User: The target is a ferritin-like diiron domain-containing protein from Pseudomonadota, possibly just one domain of it.

Target sequence: MSGPTASLKTTQTLNHLKDAYRREAQANMRYLFSARLADAARRPDVANVLRAAADEEKGHALGFLDLLVEFGSETPELVCEQLEDNLKSSIEAELHEFTALYGRYAEVAAQEGFPDIARWFLELAKTGRTHALWLQQCLDGLEKS

Starting minibinder: GRVWRLEPGRSAAEVALDVVEEIAREFRPRLERLSPERSAKVLAALLKAAMKVVERGGVTEDEAVRAFEEAYREYA

Co-folded model of the target and the binder:
């Protein structure tokens, strides 16, 4: 990387790195989903290709997060340099999702006539609570050492 | 008022999360007026405060509301 001391703060490149990260992360999940479809179609050969592509997209997405850390950008909604800060940011996200976001989405889904989708959002809220608990326990363990 | 107590088989973090969930429901209109980022910071501050109080045996509703108001004032 030419100019390793340059800051990404307030640059178009910062926005492009965030966008590319999100695109690669989404592609990872789309390829994994497609691999499940290929397995259901009894095409493990296709599923294997899709899983290999998904693994590459995962590596690309992690590489973008490495760049965001390397160039000193503060994008806590995506990544922080220190493990403790990433745990805190993740706990914040899980707390918001399980207490407000998914409950609201469930209410709207029910009102619009999609009770199975509403139920799915409520189940995700329960998962978010569990994740917040696990992550808080991890953070507590780090602070004790 | 409600009281959340430590009980056998539950950690302080588990009890504090019950506090956060109930308080967030009670104060949903105020939290919804905040950006997602600020709302998350209020909730994380509430969790931290609730854990400290729960470690002493439990949290009353008045203590939980006070912790929420303090977190809200700081991060809203």
């Amino acid at each position: 990387m030419s100019g390793p001391t340059a800051s990404l703060k307030t640059t178009q490149t910062l926005n492009h790195l965030k966008d590319a990260y999100r695109r690669e992360a989404q592609a990872n999940m789309r390829y994994l989903f497609s691999a499940r479809l290929a397995d259901a179609a009894r095409r493990p050969d296709v599923a294997n290709v899709l899983r290999a592509a998904a693994d590459e997209e995962k590596g690309h997405a992690l590489g973008f997060l490495d760049l965001l850390v390397e160039f000193g950008s503060e994008t806590p909604e995506l990544v922080c340099e220190q493990l403790e800060d990433n745990l805190k940011s993740s706990i914040e996200a899980e707390l918001h999702e399980f207490t407000a976001l998914y409950g609201r989405y469930a209410e709207v889904a029910a009102q619009e006539g999609f009770p199975d989708i509403a139920r799915w959002f409520l189940e995700l809220a329960k998962t978010g609570r569990t994740h917040a608990l696990w992550l808080q326990q991890c953070l507590d363990g780090l602070e004790k050492s | 008022g409600r009281v959340w107590r430590l009980e056998p088989g539950r950690s302080a973090a588990e009890v504090a999360l019950d506090v956060v969930e109930e308080i967030a429901r009670e104060f949903r209109p105020r939290l919804e007026r905040l950006s997602p980022e600020r709302s998350a910071k209020v909730l994380a501050a509430l969790l931290k405060a609730a854990m400290k109080v729960v470690e002493r045996g439990g949290v009353t509703e008045d203590e939980a509301v006070r912790a929420f108001e303090e977190a809200y004032r700081e991060y809203a």

Expert: All the structures and binding effects I describe are computed predictions, not measurements.

User: The first round is V20Y, in the binder's first helix, where Val20 grazes the target's Thr99. What is the impact on binding strength?

Expert: Predicted binding strength decreases. The variant has no reliable pose, so its contacts are unknown, but a large aromatic ring may not fit here. The starting design remains the template for further mutations.

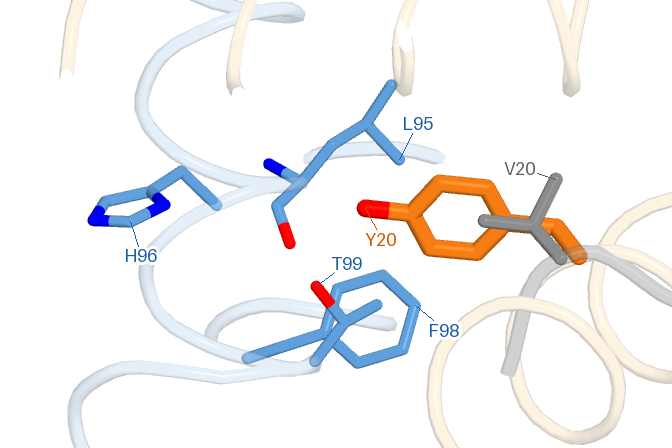
V20Y overlaid on the earlier pose near target Leu95, His96, Phe98 and Thr99, with the old side chain gray, the new one orange and target residues blue. The close-ups each come from a single predicted structure, whose polar contacts are dashed; a bond that most other predictions lack is treated as absent in the text.

User: Ala40, in the binder's second helix, rests against the target's Glu92. Is A40N going to bind worse?

Expert: Yes, the prediction is worse, and the binder cannot be placed with confidence. The helix probably lies too close to the target to accommodate asparagine. The template stays.

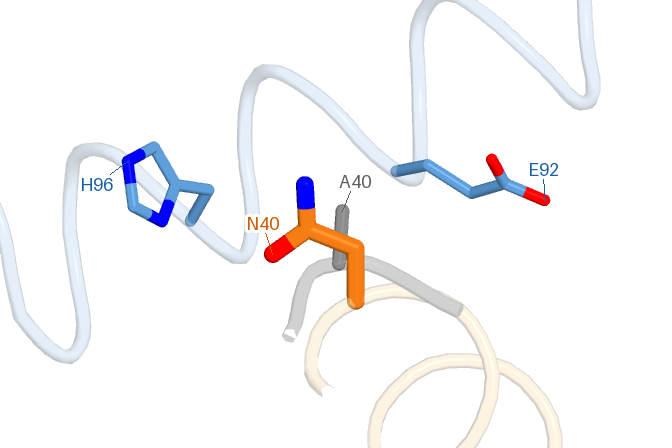
A40N with target Glu92 and His96.

User: Next come E21R and L43Y. Binder Glu21 contacts target Phe98 and forms a salt bridge with Arg129, while binder Leu43 sits against target Leu95. What is the expected outcome?

Expert: Binding is likely much impaired, and no dependable pose emerges. Arginine would face a like charge, and tyrosine may crowd a snug hydrophobic contact. Either could be responsible, and neither is kept.

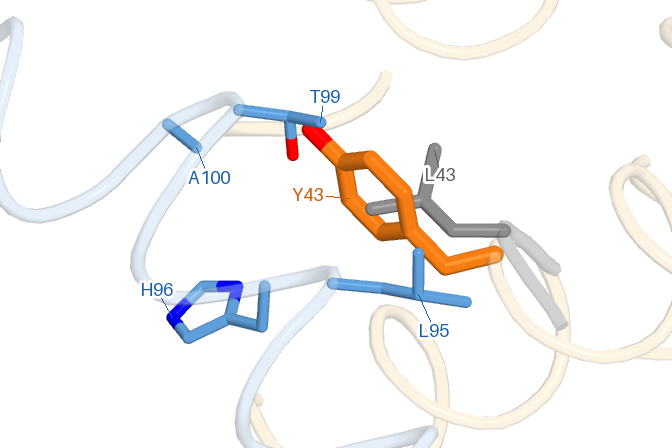
L43Y overlaid on the earlier pose near target Leu95, His96, Thr99 and Ala100.

User: Binder Ala13 brushes the target's Leu133 and Gln136, and binder Met51 leans on that same Gln136. Before I order A13V with M51K, does the pair hurt binding?

Expert: No, it is predicted to help. Val13 now nestles against Leu133 and Gln136, and Lys51 forms a salt bridge with the target's Asp140. Fuller packing and a complementary charge are both plausible reasons, though their shares cannot be separated. Both enter the template.

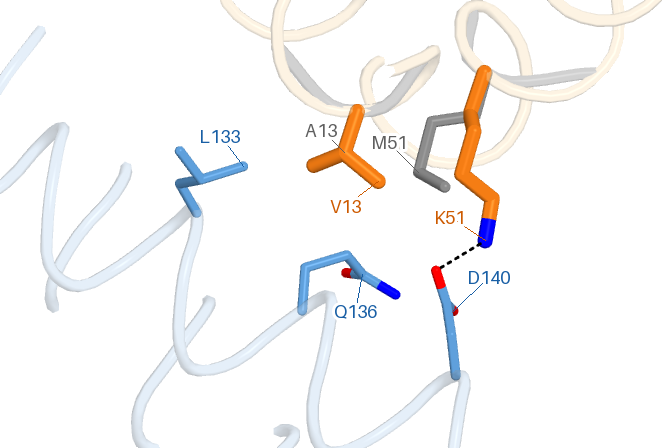
A13V and M51K with target Leu133, Gln136 and Asp140.

User: Do S39H, K48Q and V59M together leave binding unchanged? Binder Ser39 only skims target His96, while Lys48 and the loop residue Val59 make no lasting target contact.

Expert: No, predicted binding goes up. His39 packs against His96, and Gln48 hydrogen-bonds to the target's Gln136. Met59 stays off the interface, and binder Pro36 loses its contact with His96. The new ring contact and hydrogen bond may outweigh that loss, but no single mutation can take the credit. All three carry forward.

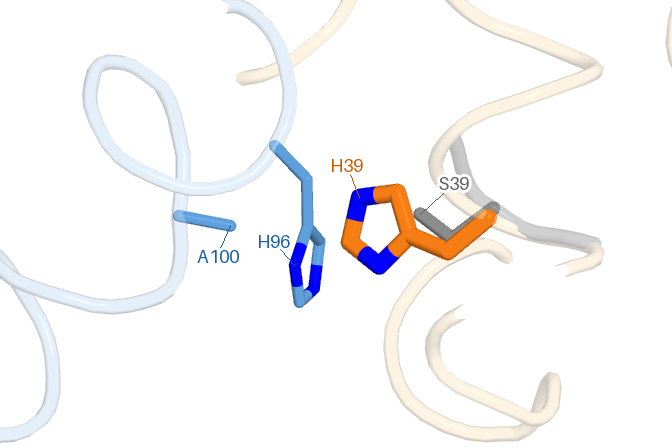
S39H with target His96 and Ala100.

User: In the template, Leu17 touches target Phe98, Arg129 and Leu133, and Leu47 touches target Leu95 and Gln136. How do L17V and L47Q affect binding strength?

Expert: It drops sharply in the prediction, and the pose becomes uncertain. Valine has less reach than leucine, and glutamine is polar, so either could weaken the hydrophobic packing. Both leucines stay.

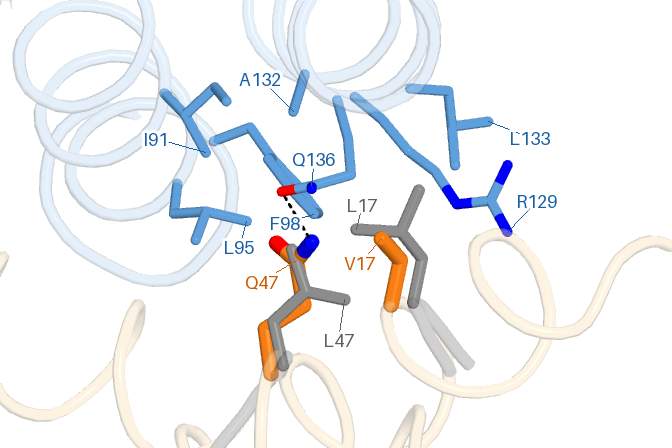
L17V and L47Q with target Ile91, Leu95, Phe98, Arg129, Ala132, Leu133 and Gln136.

User: Binder Glu14 lies against target Leu133 and has a backbone hydrogen bond with Arg129. Binder Lys41 forms a salt bridge with target Glu92. Will E14D with K41Y bind worse?

Expert: Yes, far worse by prediction, with no trustworthy pose. Aspartate keeps the charge but offers less side chain to pack, and tyrosine cannot form the salt bridge. Which matters more is unresolved, and the pair is dropped.

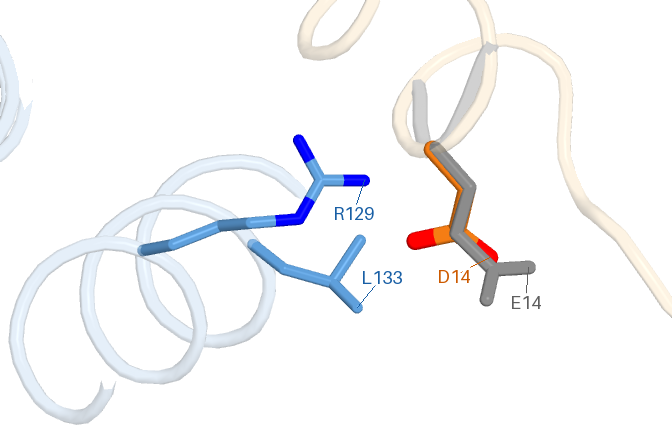
E14D overlaid on the earlier pose near target Arg129 and Leu133.

User: Back to binder Ala40, which still rests on target Glu92. What do you expect from A40G relative to the template?

Expert: Binding is likely improved. Gly40 only lightly touches target Glu92, Leu95 and His96, but other contacts shift. Binder Pro36 regains His96, Leu43 reaches target Thr99, and Leu17 gains a backbone hydrogen bond with target Arg129, although Leu47 loses contact with Leu95.

Glycine usually costs helix stability, but here removing the methyl group may let the binder settle more comfortably. That fits the poorer result with the larger asparagine. A40G joins the template.

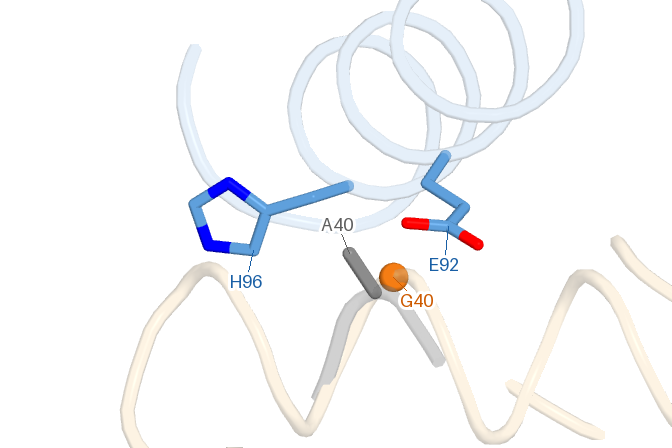
A40G with target Glu92 and His96.

User: Val53 and Val54, in the binder's second helix, have no sustained target contact. If I order V53G with V54I, does binding suffer?

Expert: No, the predicted effect is essentially neutral. Neither new residue engages the target, which probably explains it. The template keeps both valines.

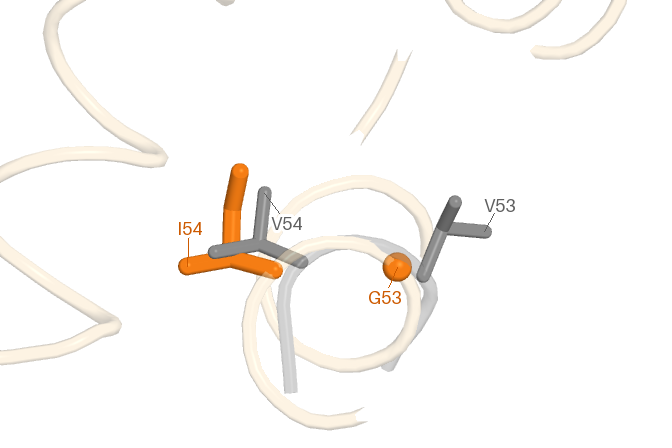
V53G and V54I, with no target residue close enough to draw.

User: Does R2K with V54I leave binding unchanged? Arg2 is in a binder loop and, like Val54, is off the interface.

Expert: Yes, predicted binding is about the same. Both swaps are conservative, and neither creates a target contact. They are not adopted.

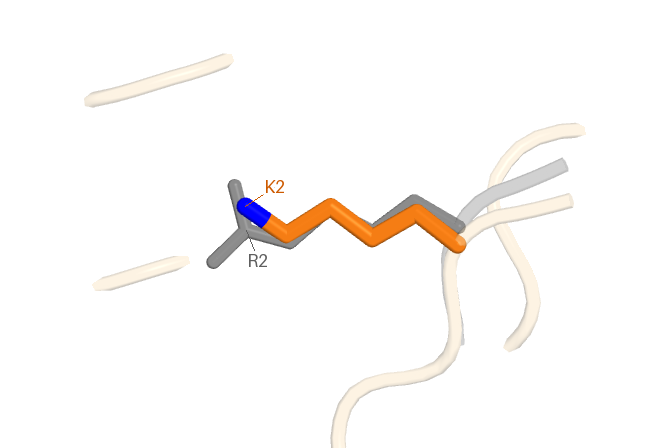
R2K, with no target residue within drawing range.

User: Now take R2K and V54I along with I23M, in the binder's first helix. None of the original residues holds a target contact. What is the impact?

Expert: Computed binding strength is practically unaffected. Met23 remains clear of the target, as do Lys2 and Ile54, so the interface presumably notices little. The template is unchanged.

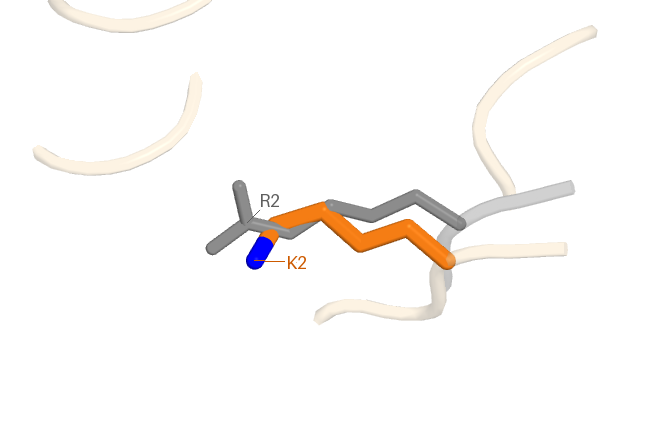
R2K, with no target residue nearby to show.

User: Is V53G with Y75H going to bind worse? Tyr75 is in the binder's third helix, and neither it nor Val53 engages the target.

Expert: No, they are expected to bind about equally. Gly53 and His75 also lie outside the interface, though this says little about their effect on the binder's own stability. Neither is carried forward.

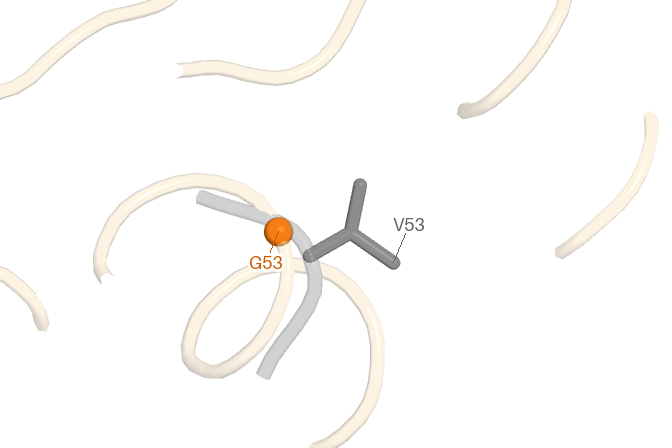
V53G, with no target residue close enough to appear.

User: This round combines V13I, G40A and L47Q. Binder Val13 contacts target Leu133 and Gln136, Gly40 grazes target Glu92, Leu95 and His96, and Leu47 contacts target Gln136. What is the expected result?

Expert: Binding is likely to be severely impaired. Ile13 adds target Gln137 to its contacts, Ala40 presses on Glu92, and Gln47 lies against Leu95. Binder Leu17 picks up packing with target Arg129, while Pro36 loses His96.

The contacts alone do not explain so large a drop. Restoring alanine undoes a favorable mutation, and L47Q appeared in another very poor variant, so both are suspects. Ile13 cannot be judged separately. The template stands.

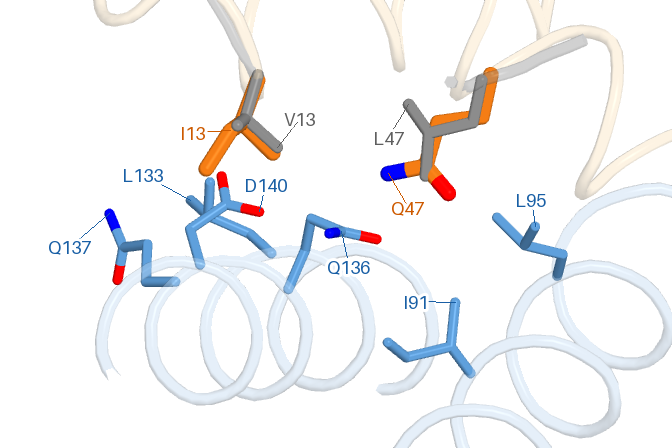
V13I and L47Q with target Ile91, Leu95, Leu133, Gln136, Gln137 and Asp140.

User: Before R2K goes on the order sheet by itself, does it hurt binding? Binder Arg2 has no steady partner on the target.

Expert: No, it is modelled as essentially neutral. Lysine keeps the positive charge and finds no partner either. The template retains arginine.

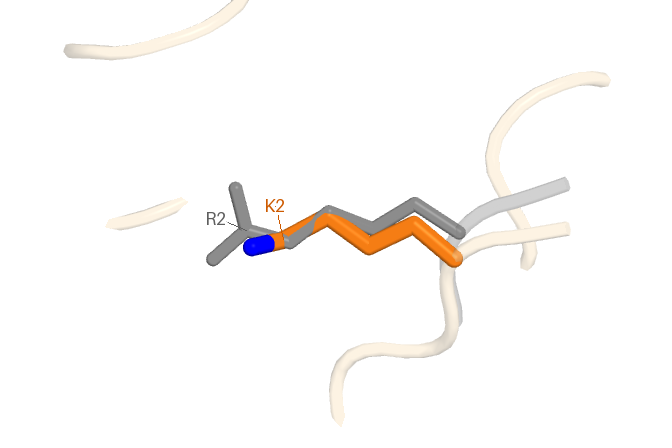
R2K, with no target residue near enough to draw.

User: Does R2K with I23M, both at positions outside the interface, leave binding unchanged?

Expert: Yes, the prediction is much the same. Neither new side chain reaches the target. Binder Leu17 gains packing against target Arg129, apparently without consequence, and the template stays as it is.

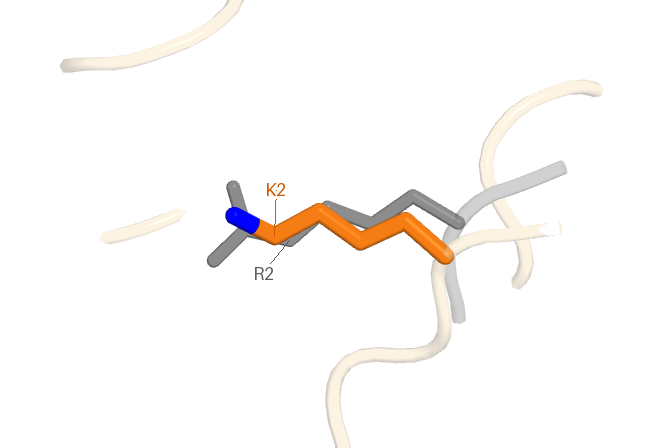
R2K, again with no target residue in drawing range.

User: Binder Leu47 sits against the target's Gln136. What does L47E do to binding strength?

Expert: Predicted binding strength decreases greatly, so leucine stays. Glu47 still touches Gln136, so the loss is not simply a missing contact. The position lies near the target's hydrophobic Ile91 and Leu95, where shielding a charged group from water is probably costly. Both variants containing the polar Gln47 also fared very poorly, consistent with a need for a nonpolar side chain.

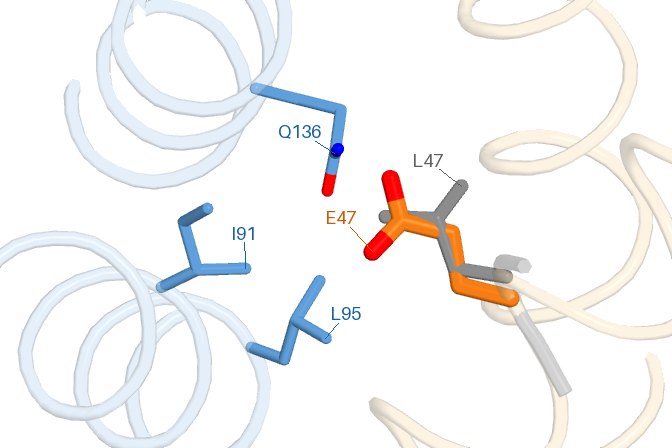
L47E with target Ile91, Leu95 and Gln136.

User: Which design is best overall?

Expert: The template from round eight, carrying A13V, S39H, A40G, K48Q, M51K and V59M. It is predicted to bind far better than the start, with a confidently modelled interface.

Final sequence: GRVWRLEPGRSAVEVALDVVEEIAREFRPRLERLSPERHGKVLAALLQAAKKVVERGGMTEDEAVRAFEEAYREYA

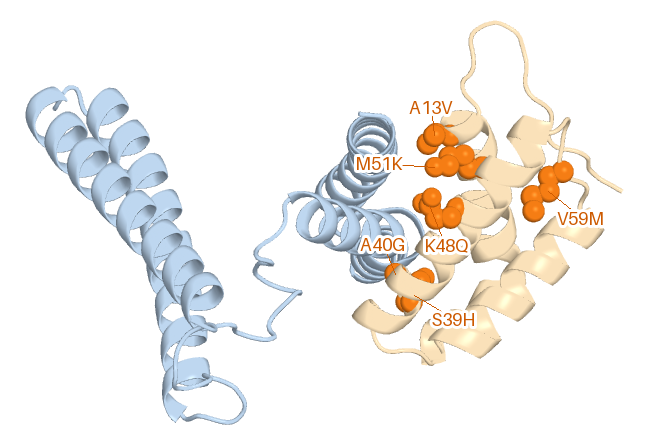
The final complex, with the target pale blue, the binder pale orange and side chains that differ from the start as orange spheres.

User: What does this target want from a binder?

Expert: The predictions favor two helices with hydrophobic contacts supported by matched charges. On the binder's first helix, Val13 and Leu17 cover target Leu133, with Leu17 also reaching Phe98. The acidic Asp18 and Glu21 pair with target Arg129, and Glu14 adds packing and a backbone hydrogen bond.

On the second helix, the favored residues are Leu43 against target Leu95 and Thr99, Leu47 against Gln136, and a tiny Gly40 where space seems tight. Binder Pro36 and His39 meet target His96, and His39 also hydrogen-bonds to Thr99. Gln48 hydrogen-bonds to target Gln136, while Lys41 and Lys51 pair with target Glu92 and Asp140.

Single mutations argue against tyrosine at binder position 20, anything larger than glycine at 40, and glutamate at 47. Combined mutations suggest, less firmly, avoiding glutamine at 47, shorter side chains at 14 and 17, a positive charge at 21, and tyrosine at 41 or 43. The swaps tried at 2, 23, 53, 54 and 75 barely move predicted binding, so the positions that deserve attention are those facing the target.